Reshaping an antibody Fv against a DNA-binding protein

The Fv covers a mostly helical surface of its target, a DNA-binding protein or perhaps one domain of it. The patch mixes tyrosines and methionines with charged side chains and extends onto an arginine-rich loop. All structures and outcomes here are computed, and none has been checked by experiment.

Target: MSEILTPKEVQKKYDWSYMTWYRKREECLVSPYKDAIVMESQRRCHVKAKRFEEFLEWKSQQIYNEQFGLV

Starting Fv: VH: EVQLVESGGGLVQPGGSLRLSCAASGFTLSRVFIHWVRQAPGKGLEWVASIFPKDSYTSYADSVKGRFTISADTSKNTAYLQMNSLRAEDTAVYYCARSPEIDEDEGVPGDLFVLHYWGQGTLVTVSS VL: DIQMTQSPSSLSASVGDRVTITCRASQSIYNRLAWYQQKPGKAPKLLIYSASTLQSGVPSRFSGSRSGTDFTLTISSLQPEDFATYYCQQTGIDSATFGQGTKVEIK

The two are predicted to dock like this:
Amino acid sequence: MSEILTPKEVQKKYDWSYMTWYRKREECLVSPYKDAIVMESQRRCHVKAKRFEEFLEWKSQQIYNEQFGLV
Amino acid sequence: EVQLVESGGGLVQPGGSLRLSCAASGFTLSRVFIHWVRQAPGKGLEWVASIFPKDSYTSYADSVKGRFTISADTSKNTAYLQMNSLRAEDTAVYYCARSPEIDEDEGVPGDLFVLHYWGQGTLVTVSS
Amino acid sequence: DIQMTQSPSSLSASVGDRVTITCRASQSIYNRLAWYQQKPGKAPKLLIYSASTLQSGVPSRFSGSRSGTDFTLTISSLQPEDFATYYCQQTGIDSATFGQGTKVEIK
Repeated sequence: MSEILTPKEVQKKYDWSYMTWYRKREECLVSPYKDAIVMESQRRCHVKAKRFEEFLEWKSQQIYNEQFGLV
Repeated sequence: EVQLVESGGGLVQPGGSLRLSCAASGFTLSRVFIHWVRQAPGKGLEWVASIFPKDSYTSYADSVKGRFTISADTSKNTAYLQMNSLRAEDTAVYYCARSPEIDEDEGVPGDLFVLHYWGQGTLVTVSS
Repeated sequence: DIQMTQSPSSLSASVGDRVTITCRASQSIYNRLAWYQQKPGKAPKLLIYSASTLQSGVPSRFSGSRSGTDFTLTISSLQPEDFATYYCQQTGIDSATFGQGTKVEIK
């Protein structure tokens, strides 16, 4: 069963500042993993924890590939 | 009411320095982004720098990196733009502007660089 | 860096005309785009944010839309007070790049 996190819970889970969370959310929204971010309104969202973790791993692999010229 | 008042503009020689101030009233600086946007005479808008004091976040346009520093003094409710190594192309009206107020519990969906409120601007002229 | 390409650079129109201004982002920015109006000698004024949300107090003749990386500001029936320069701006993160501006002149 997928866990649902609030933005504050995401920040606590990863020990992120608000700006780090905000940056990751924005990166996720323009990625193939945008469905990890569920917009409840213009000012509220929640996070599908498993899907967001998949996004983080995908992003980490993209950074590695770019650093070593594999993409 | 929300107010932003820029000051510190003037005439300065190339290579010189100037510090702009943005005095805020009607809100707390720690809960918003403050931005500097400039407009050269007869030209368009150019974003310069941003600060979110709570996270010590700053960001700069490539054209000013290494020469300009944005800062804030929350006790004075004032943001600053320190401009060093000034060039003729830095001549512009400098505006400060602010984002919506941030509620950390709500996770504001991408409105942080929206410029809801603007000051009246202060003119900086870099000329020999 | 995200580039915002705005067109046209200027246009002339008559009162009552439907005016459209377009802005293209160099990469996906989701809906992170704002539109501003600026009159000579004044600071810009926010019209639209999140691509299509009308700012409070802005007349309903203004609207915004998005198709992929293409964004459009529409004035459904141009009024004399709409003579101004209009700017798009990406509102994402780490930068706040503006389009070059569109000057709207009323015949």

HC and LC mark the binder's heavy and light chains, each numbered sequentially; residues with neither mark belong to the target. Each candidate is built from the incumbent, the best design so far, and compared with it.

Problem. HC Leu112 rests on target Tyr22, and framework LC Tyr49 grazes Gln42. How would predicted binding shift with HC Leu112Ile and LC Tyr49Ser?

Solution. It would probably not shift, so the incumbent stays. HC Ile112 packs against Met19 and Tyr22, with a backbone hydrogen bond to the latter, while LC Ser49 makes no lasting contact. Swapping similar hydrophobic residues and shedding a marginal contact plausibly changes little.

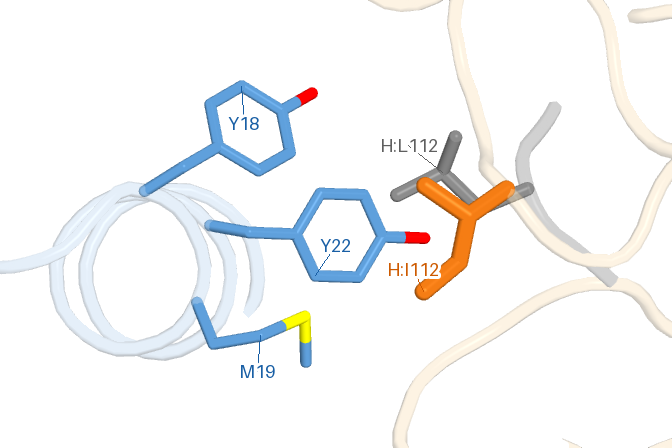
HC Leu112Ile near target Tyr18, Met19 and Tyr22, with the old side chain gray, the new orange and target residues blue. Dashes in these pictures mark polar contacts in a single prediction; the discussion ignores those that don't recur across predictions.

Problem. HC Glu106 forms a salt bridge with target Arg43. Does HC Glu106Val help or harm predicted binding?

Solution. Neither, really, and the edit is dropped. The valine lies against Arg44, and LC Ile93 leaves Tyr22. The salt bridge seems dispensable here, perhaps because new packing compensates.

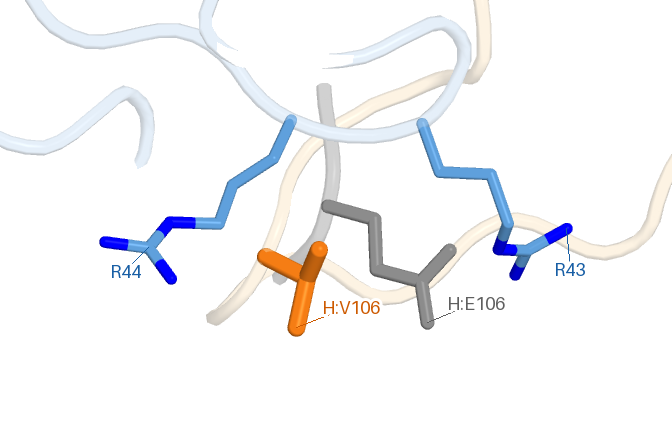
HC Glu106Val with target Arg43 and Arg44.

Problem. HC Pro109, in CDR-H3, sits against target Met39, Gln42 and Arg43. True or false: HC Pro109Gly weakens predicted binding.

Solution. False, it is predicted to strengthen, and this candidate becomes the incumbent. The glycine only brushes Tyr18 and Arg25, so its own contacts do not explain the gain. Removing proline's rigid ring may let the loop settle more comfortably.

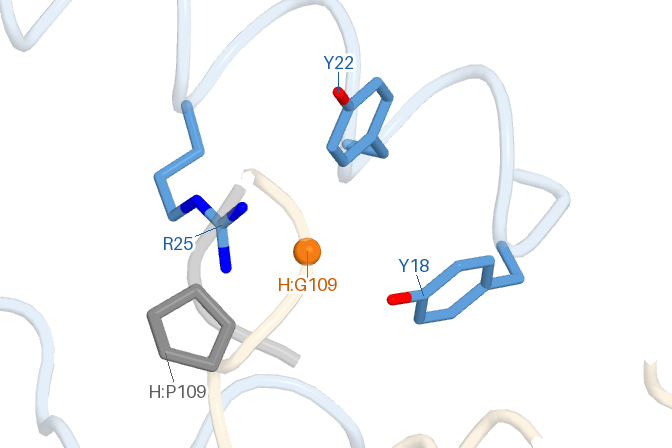
HC Pro109Gly, with the old binder laid onto the new pose beside target Tyr18, Tyr22 and Arg25.

Problem. HC Leu112 now touches target Tyr18 and Tyr22. What would HC Leu112Pro do to predicted binding?

Solution. Probably very little, so leucine stays. Proline meets both tyrosines, HC Phe33 and HC Phe52 reach Tyr18, and LC Arg32 packs against Glu26. The site seems to accept nonpolar side chains of several shapes.

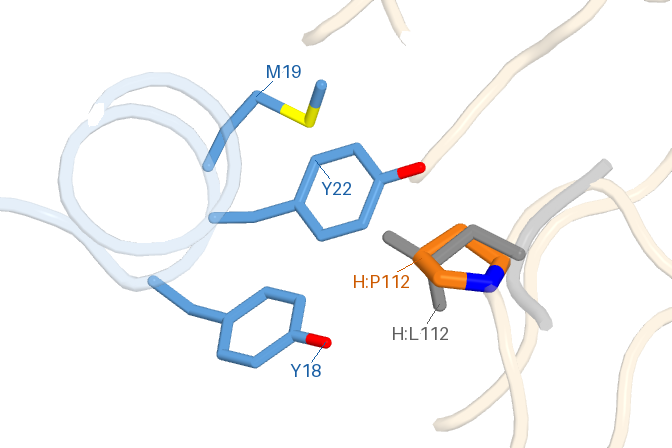
HC Leu112Pro with target Tyr18, Met19 and Tyr22.

Problem. HC Asp105 now only skims target Lys8. Is HC Asp105Thr expected to help or harm binding?

Solution. Neither, and it is not kept. Threonine finds no stable partner, while HC Phe52 gains contact with Tyr18. An acid so loosely engaged probably has little to lose.

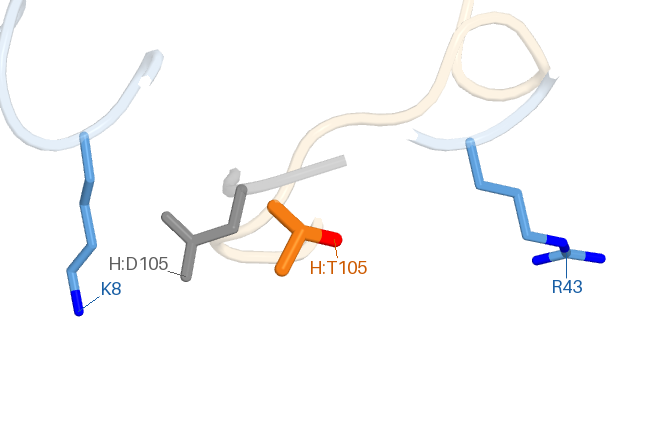
HC Asp105Thr with target Lys8 and Arg43.

Problem. LC Arg32 pairs with target Glu26 while lying near the like-charged Arg25, and LC Thr53 grazes Gln42. True or false: LC Arg32Tyr/Thr53Val makes a weaker predicted binder.

Solution. True, by a wide margin, and the incumbent stands. The model cannot place this candidate reliably, so its contacts are unknown. Losing the salt bridge may outweigh any relief from repulsion, but the LC Thr53 edit could also matter.

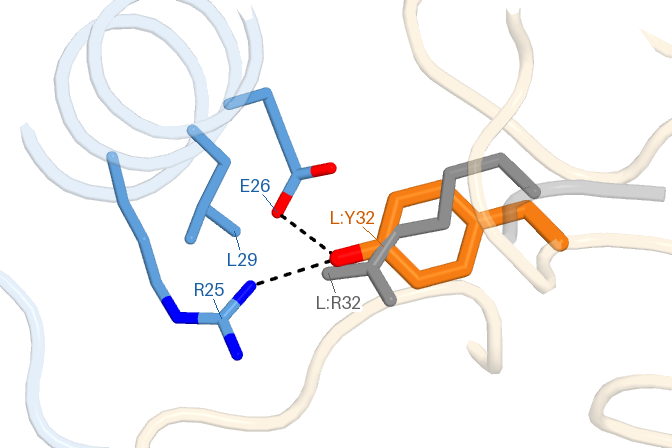
LC Arg32Tyr with target Arg25, Glu26 and Leu29.

Problem. HC Tyr57 lies against target Met19 and Arg23, and HC Leu112 against Tyr18 and Tyr22. HC Gly109 brushes Tyr18 and Arg25, and LC Ile29 brushes Val30. How would predicted binding respond to HC Tyr57Trp/Gly109Lys/Leu112Thr with LC Ile29Val?

Solution. It would likely weaken sharply, and all are discarded. No trustworthy pose emerges. A lysine near Arg25 could be repelled, and threonine offers less nonpolar surface than leucine, but neither edit is isolated.

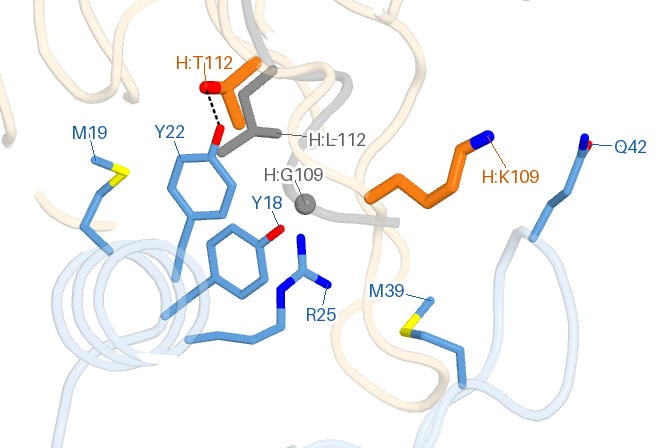
HC Gly109Lys/Leu112Thr with target Tyr18, Met19, Tyr22, Arg25, Met39 and Gln42.

Problem. LC Arg32 bridges to target Glu26 beside Arg25, and LC Ile93 packs against Tyr22, Arg23 and Glu26. Does LC Arg32Lys/Ile93Lys help or harm binding in the model?

Solution. It harms predicted binding, and the incumbent stays. The pose is too uncertain to read. Position 32 keeps its charge, though lysine may not match arginine's geometry, and position 93 trades hydrophobic packing for a positive charge near Arg23. Either could be responsible.

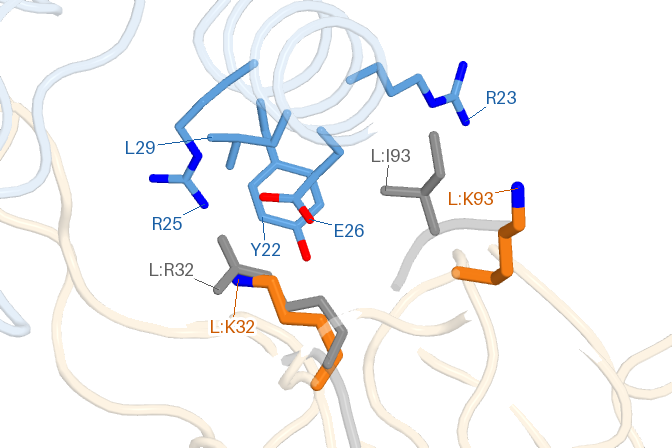
LC Arg32Lys/Ile93Lys with target Tyr22, Arg23, Arg25, Glu26 and Leu29.

Problem. HC Asp55 hydrogen-bonds to the backbone of target Tyr18 and Met19 and packs on Met19. HC Val108 touches Arg43, while HC Phe113 and LC Gly92 skim Tyr22. True or false: HC Asp55Ser/Val108Lys/Phe113Leu with LC Gly92Gln lowers predicted affinity.

Solution. True, and the predicted drop is large, so none is kept. No dependable pose is found. Losing the backbone-binding carboxylate and putting lysine near Arg43 are both plausible causes.

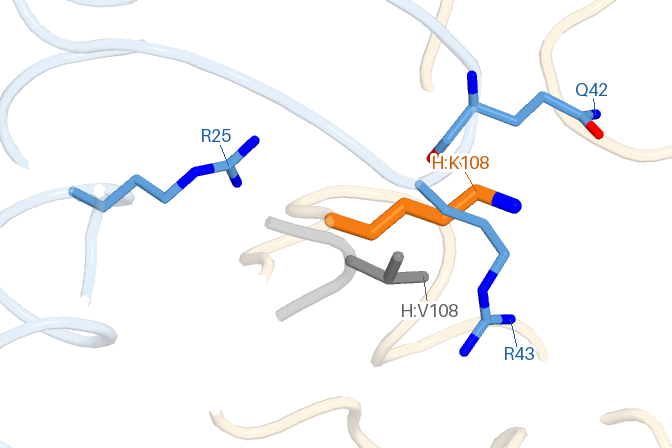
HC Val108Lys with target Arg25, Gln42 and Arg43.

Problem. HC Asp55 holds the backbone of target Tyr18 and Met19, HC Asp105 grazes Lys8, HC Val108 touches Arg43, and HC Asp111 has no regular partner. How would predicted binding shift with HC Asp55Glu/Asp105Glu/Val108Gly/Asp111Ser?

Solution. It would probably strengthen, and all four edits enter the incumbent. HC Glu55 keeps the backbone bonds, adds a hydrogen bond to Ser17 and packs on Tyr18, while HC Glu105 still only grazes Lys8. The backbone of HC Gly108 bonds to Arg25 and to the Arg43 backbone. HC Ser111 hydrogen-bonds to Tyr22, and HC Gly110 pairs with the Gln42 backbone. This richer network may explain the gain, though no edit can take sole credit.

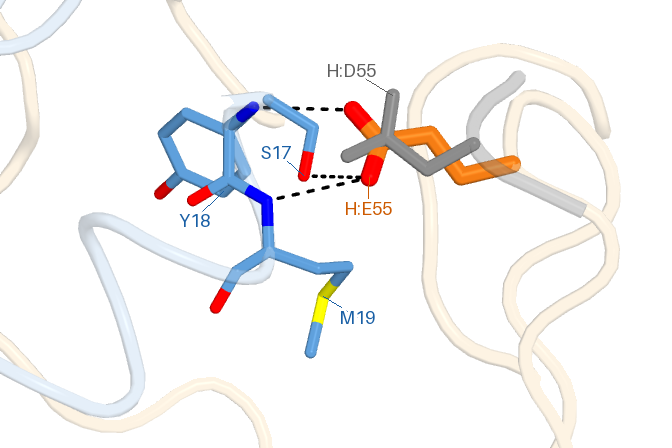
HC Asp55Glu with target Ser17, Tyr18 and Met19.

Problem. HC Gly108 uses its backbone to bind target Arg25 and Arg43. Does HC Gly108Tyr help or harm predicted binding?

Solution. Neither, really, so glycine stays. Tyrosine keeps the Arg25 bond and packs against Arg43, and HC Gly107 pairs with the Cys45 backbone. These gains appear to offset the lost bonds to Arg43, Gln42 and Tyr22.

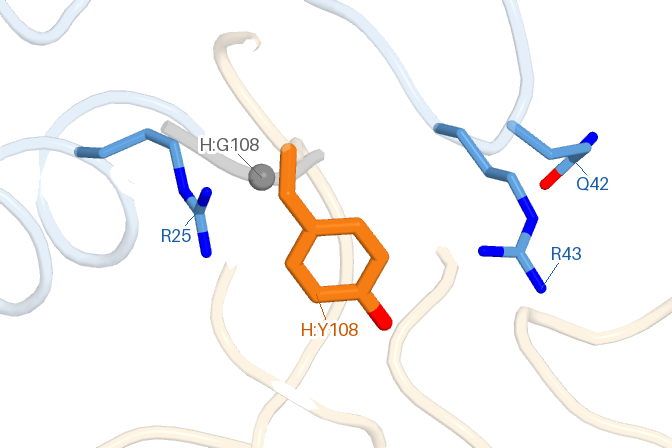
HC Gly108Tyr with target Arg25, Gln42 and Arg43.

Problem. HC Glu55 hydrogen-bonds to target Ser17 and the backbone of Tyr18 and Met19. True or false: HC Glu55Leu makes a weaker predicted binder.

Solution. True, and glutamate is retained. Leucine still packs on Met19 but loses the hydrogen bonds. Backbone NH groups at the start of a helix lack partners within it, so a carboxylate probably caps them in a way leucine cannot.

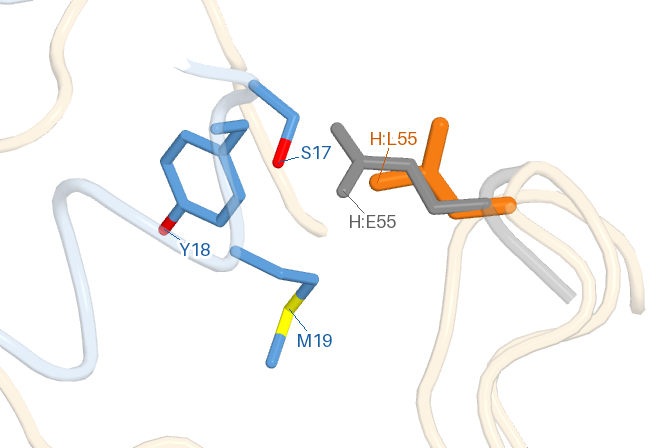
HC Glu55Leu with target Ser17, Tyr18 and Met19.

Problem. HC Phe52 rests on target Met19, and HC Phe113 only brushes Tyr22. What would HC Phe52Tyr/Phe113Asp do to predicted binding?

Solution. It would probably strengthen, and this candidate becomes the incumbent. Both new residues keep their predecessors' contacts, which leaves the gain unexplained locally. Elsewhere, HC Phe33 reaches Tyr22, HC Leu112 reaches Arg43, and HC Gly110 trades its bonds with Arg25 and Gln42 for one with Glu26. The pair may help by reseating CDR-H3.

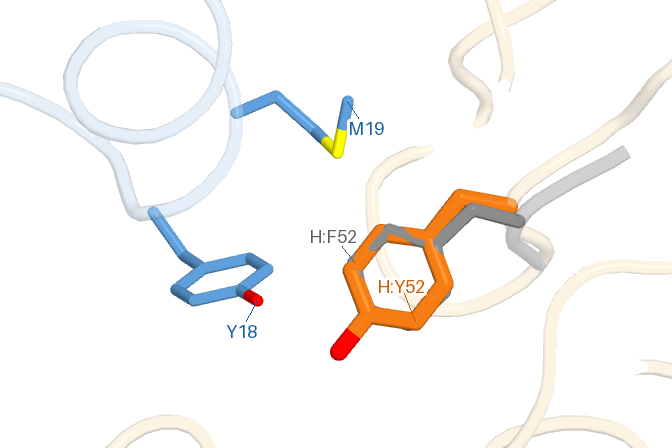
HC Phe52Tyr with target Tyr18 and Met19.

Problem. HC Phe33 packs on target Met19 and Tyr22, HC Glu55 binds the Tyr18 and Met19 backbone, HC Glu104 touches Tyr18, and LC Asp94 skims Arg23. Does HC Phe33Val/Glu55Leu/Glu104Met with LC Asp94Trp help or harm predicted binding?

Solution. It harms it greatly in the model, and the incumbent stands. HC Val33 loses touch with the target and HC Leu55 makes only glancing contact. HC Met104 stays on Tyr18, and LC Trp94 covers Met19 and Tyr22. HC Glu55Leu is unfavorable alone, and losing the HC Phe33 ring may add to the cost.

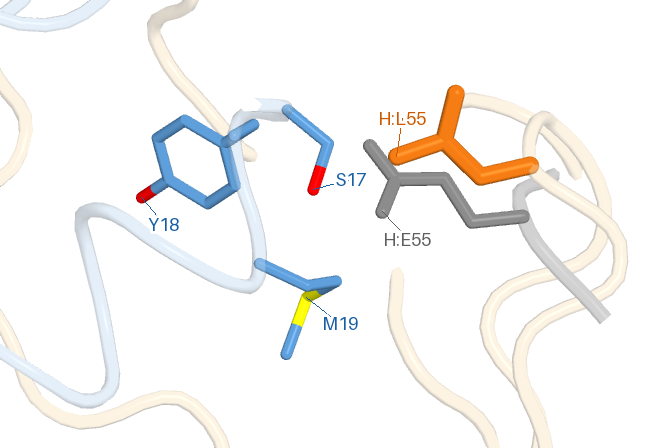
HC Glu55Leu with target Ser17, Tyr18 and Met19.

Problem. LC Ser28 lies against target Val30, and LC Tyr30 against Leu29. True or false: LC Ser28Thr/Tyr30Trp weakens predicted binding.

Solution. True, severely, and neither edit is kept. The tryptophan touches Leu29 and Met39, but the threonine only grazes Val30. HC Phe33 leaves Tyr22, HC Gly110 leaves Glu26, HC Leu112 leaves Arg43, and LC Arg32 nears Arg25. Extra bulk at this edge may disturb the wider fit.

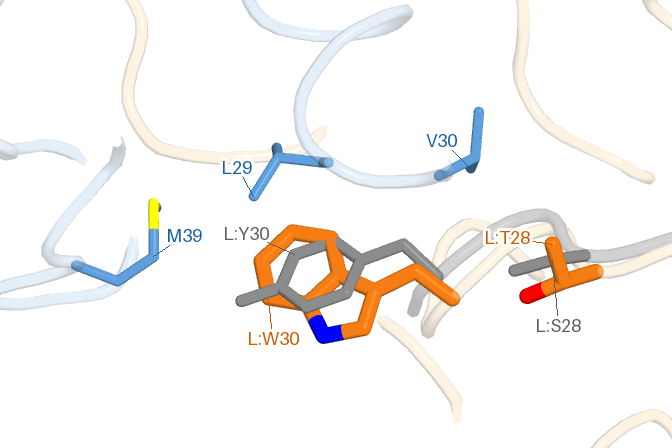
LC Ser28Thr/Tyr30Trp with target Leu29, Val30 and Met39.

Problem. HC Glu55 binds the backbone of target Tyr18 and Met19, HC Gly109 brushes Arg25 and Glu26, HC Asp113 brushes Tyr22, and LC Tyr30 covers Leu29. How would predicted binding shift with HC Glu55Asp/Gly109Pro/Asp113Phe and LC Tyr30Gly?

Solution. It would likely weaken greatly, so the incumbent stays. HC Asp55 preserves the backbone bonds, HC Pro109 skims Arg25, Gln42 and Arg43, and neither HC Phe113 nor LC Gly30 holds a contact. Restoring proline and uncovering Leu29 are plausible causes, though their shares cannot be separated.

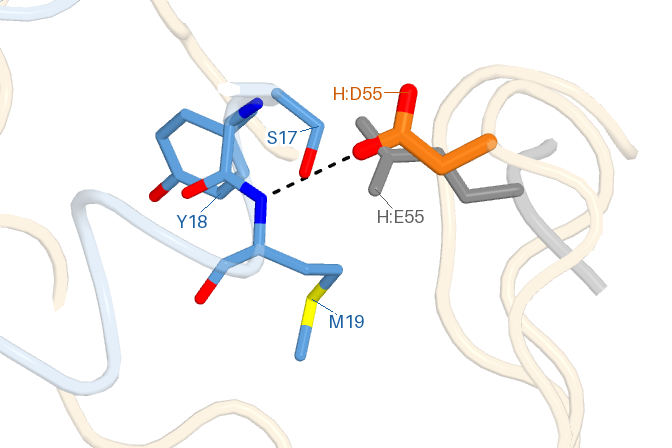
HC Glu55Asp with target Ser17, Tyr18 and Met19.

Problem. HC Tyr57 packs against target Met19 and Arg23. Is HC Tyr57Arg predicted to help or harm binding?

Solution. It is predicted to harm it, and tyrosine stays. Arginine keeps Met19 and hydrogen-bonds to Thr20 but loses Arg23, while HC Phe33 leaves Tyr22 and CDR-H3 contacts rearrange. A neutral ring probably suits the neighborhood of Arg23 better than another positive charge.

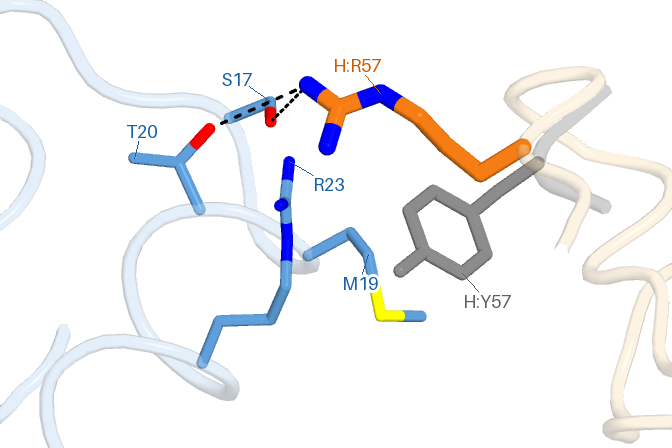
HC Tyr57Arg with target Ser17, Met19, Thr20 and Arg23.

The best design overall carries HC Phe52Tyr/Asp55Glu/Asp105Glu/Val108Gly/Pro109Gly/Asp111Ser/Phe113Asp and an unchanged LC. It is predicted to bind far better than the starting Fv, with moderate confidence in the modelled interface.

Final Fv: VH: EVQLVESGGGLVQPGGSLRLSCAASGFTLSRVFIHWVRQAPGKGLEWVASIYPKESYTSYADSVKGRFTISADTSKNTAYLQMNSLRAEDTAVYYCARSPEIDEEEGGGGSLDVLHYWGQGTLVTVSS VL: DIQMTQSPSSLSASVGDRVTITCRASQSIYNRLAWYQQKPGKAPKLLIYSASTLQSGVPSRFSGSRSGTDFTLTISSLQPEDFATYYCQQTGIDSATFGQGTKVEIK

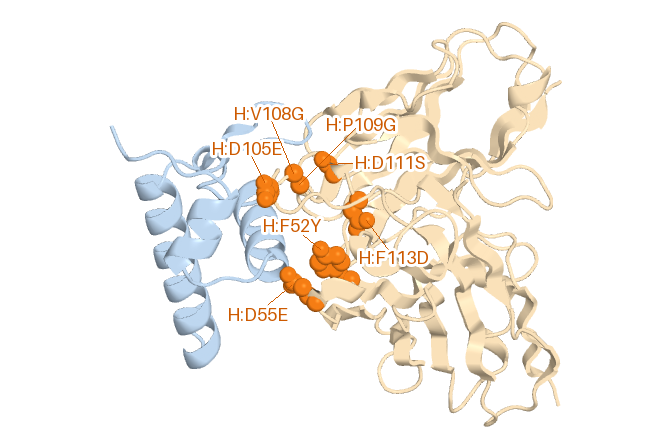
The whole final complex, with the target pale blue, the binder pale orange and side chains that differ from the start as orange spheres.

Around target Met19 and Tyr22, the predictions favor aromatic residues at HC 33, 52 and 57, hydrophobic LC Ile93, and an acid at HC 55 to bind the Tyr18 and Met19 backbone. They favor a glycine-rich CDR-H3, notably HC Gly109, in a loop whose backbone bonds to Arg25, Glu26 and Arg43. They also favor keeping LC Arg32 against Glu26 and LC Tyr30 on Leu29, although these are edited only alongside other positions. HC 105, 106, 108 and 112 each tolerate some substitution.

The clearest things to avoid are leucine at HC 55, proline at HC 109 and arginine at HC 57. Combined edits also suggest caution with new lysines near the target's arginines and with extra bulk or lost packing at LC 30.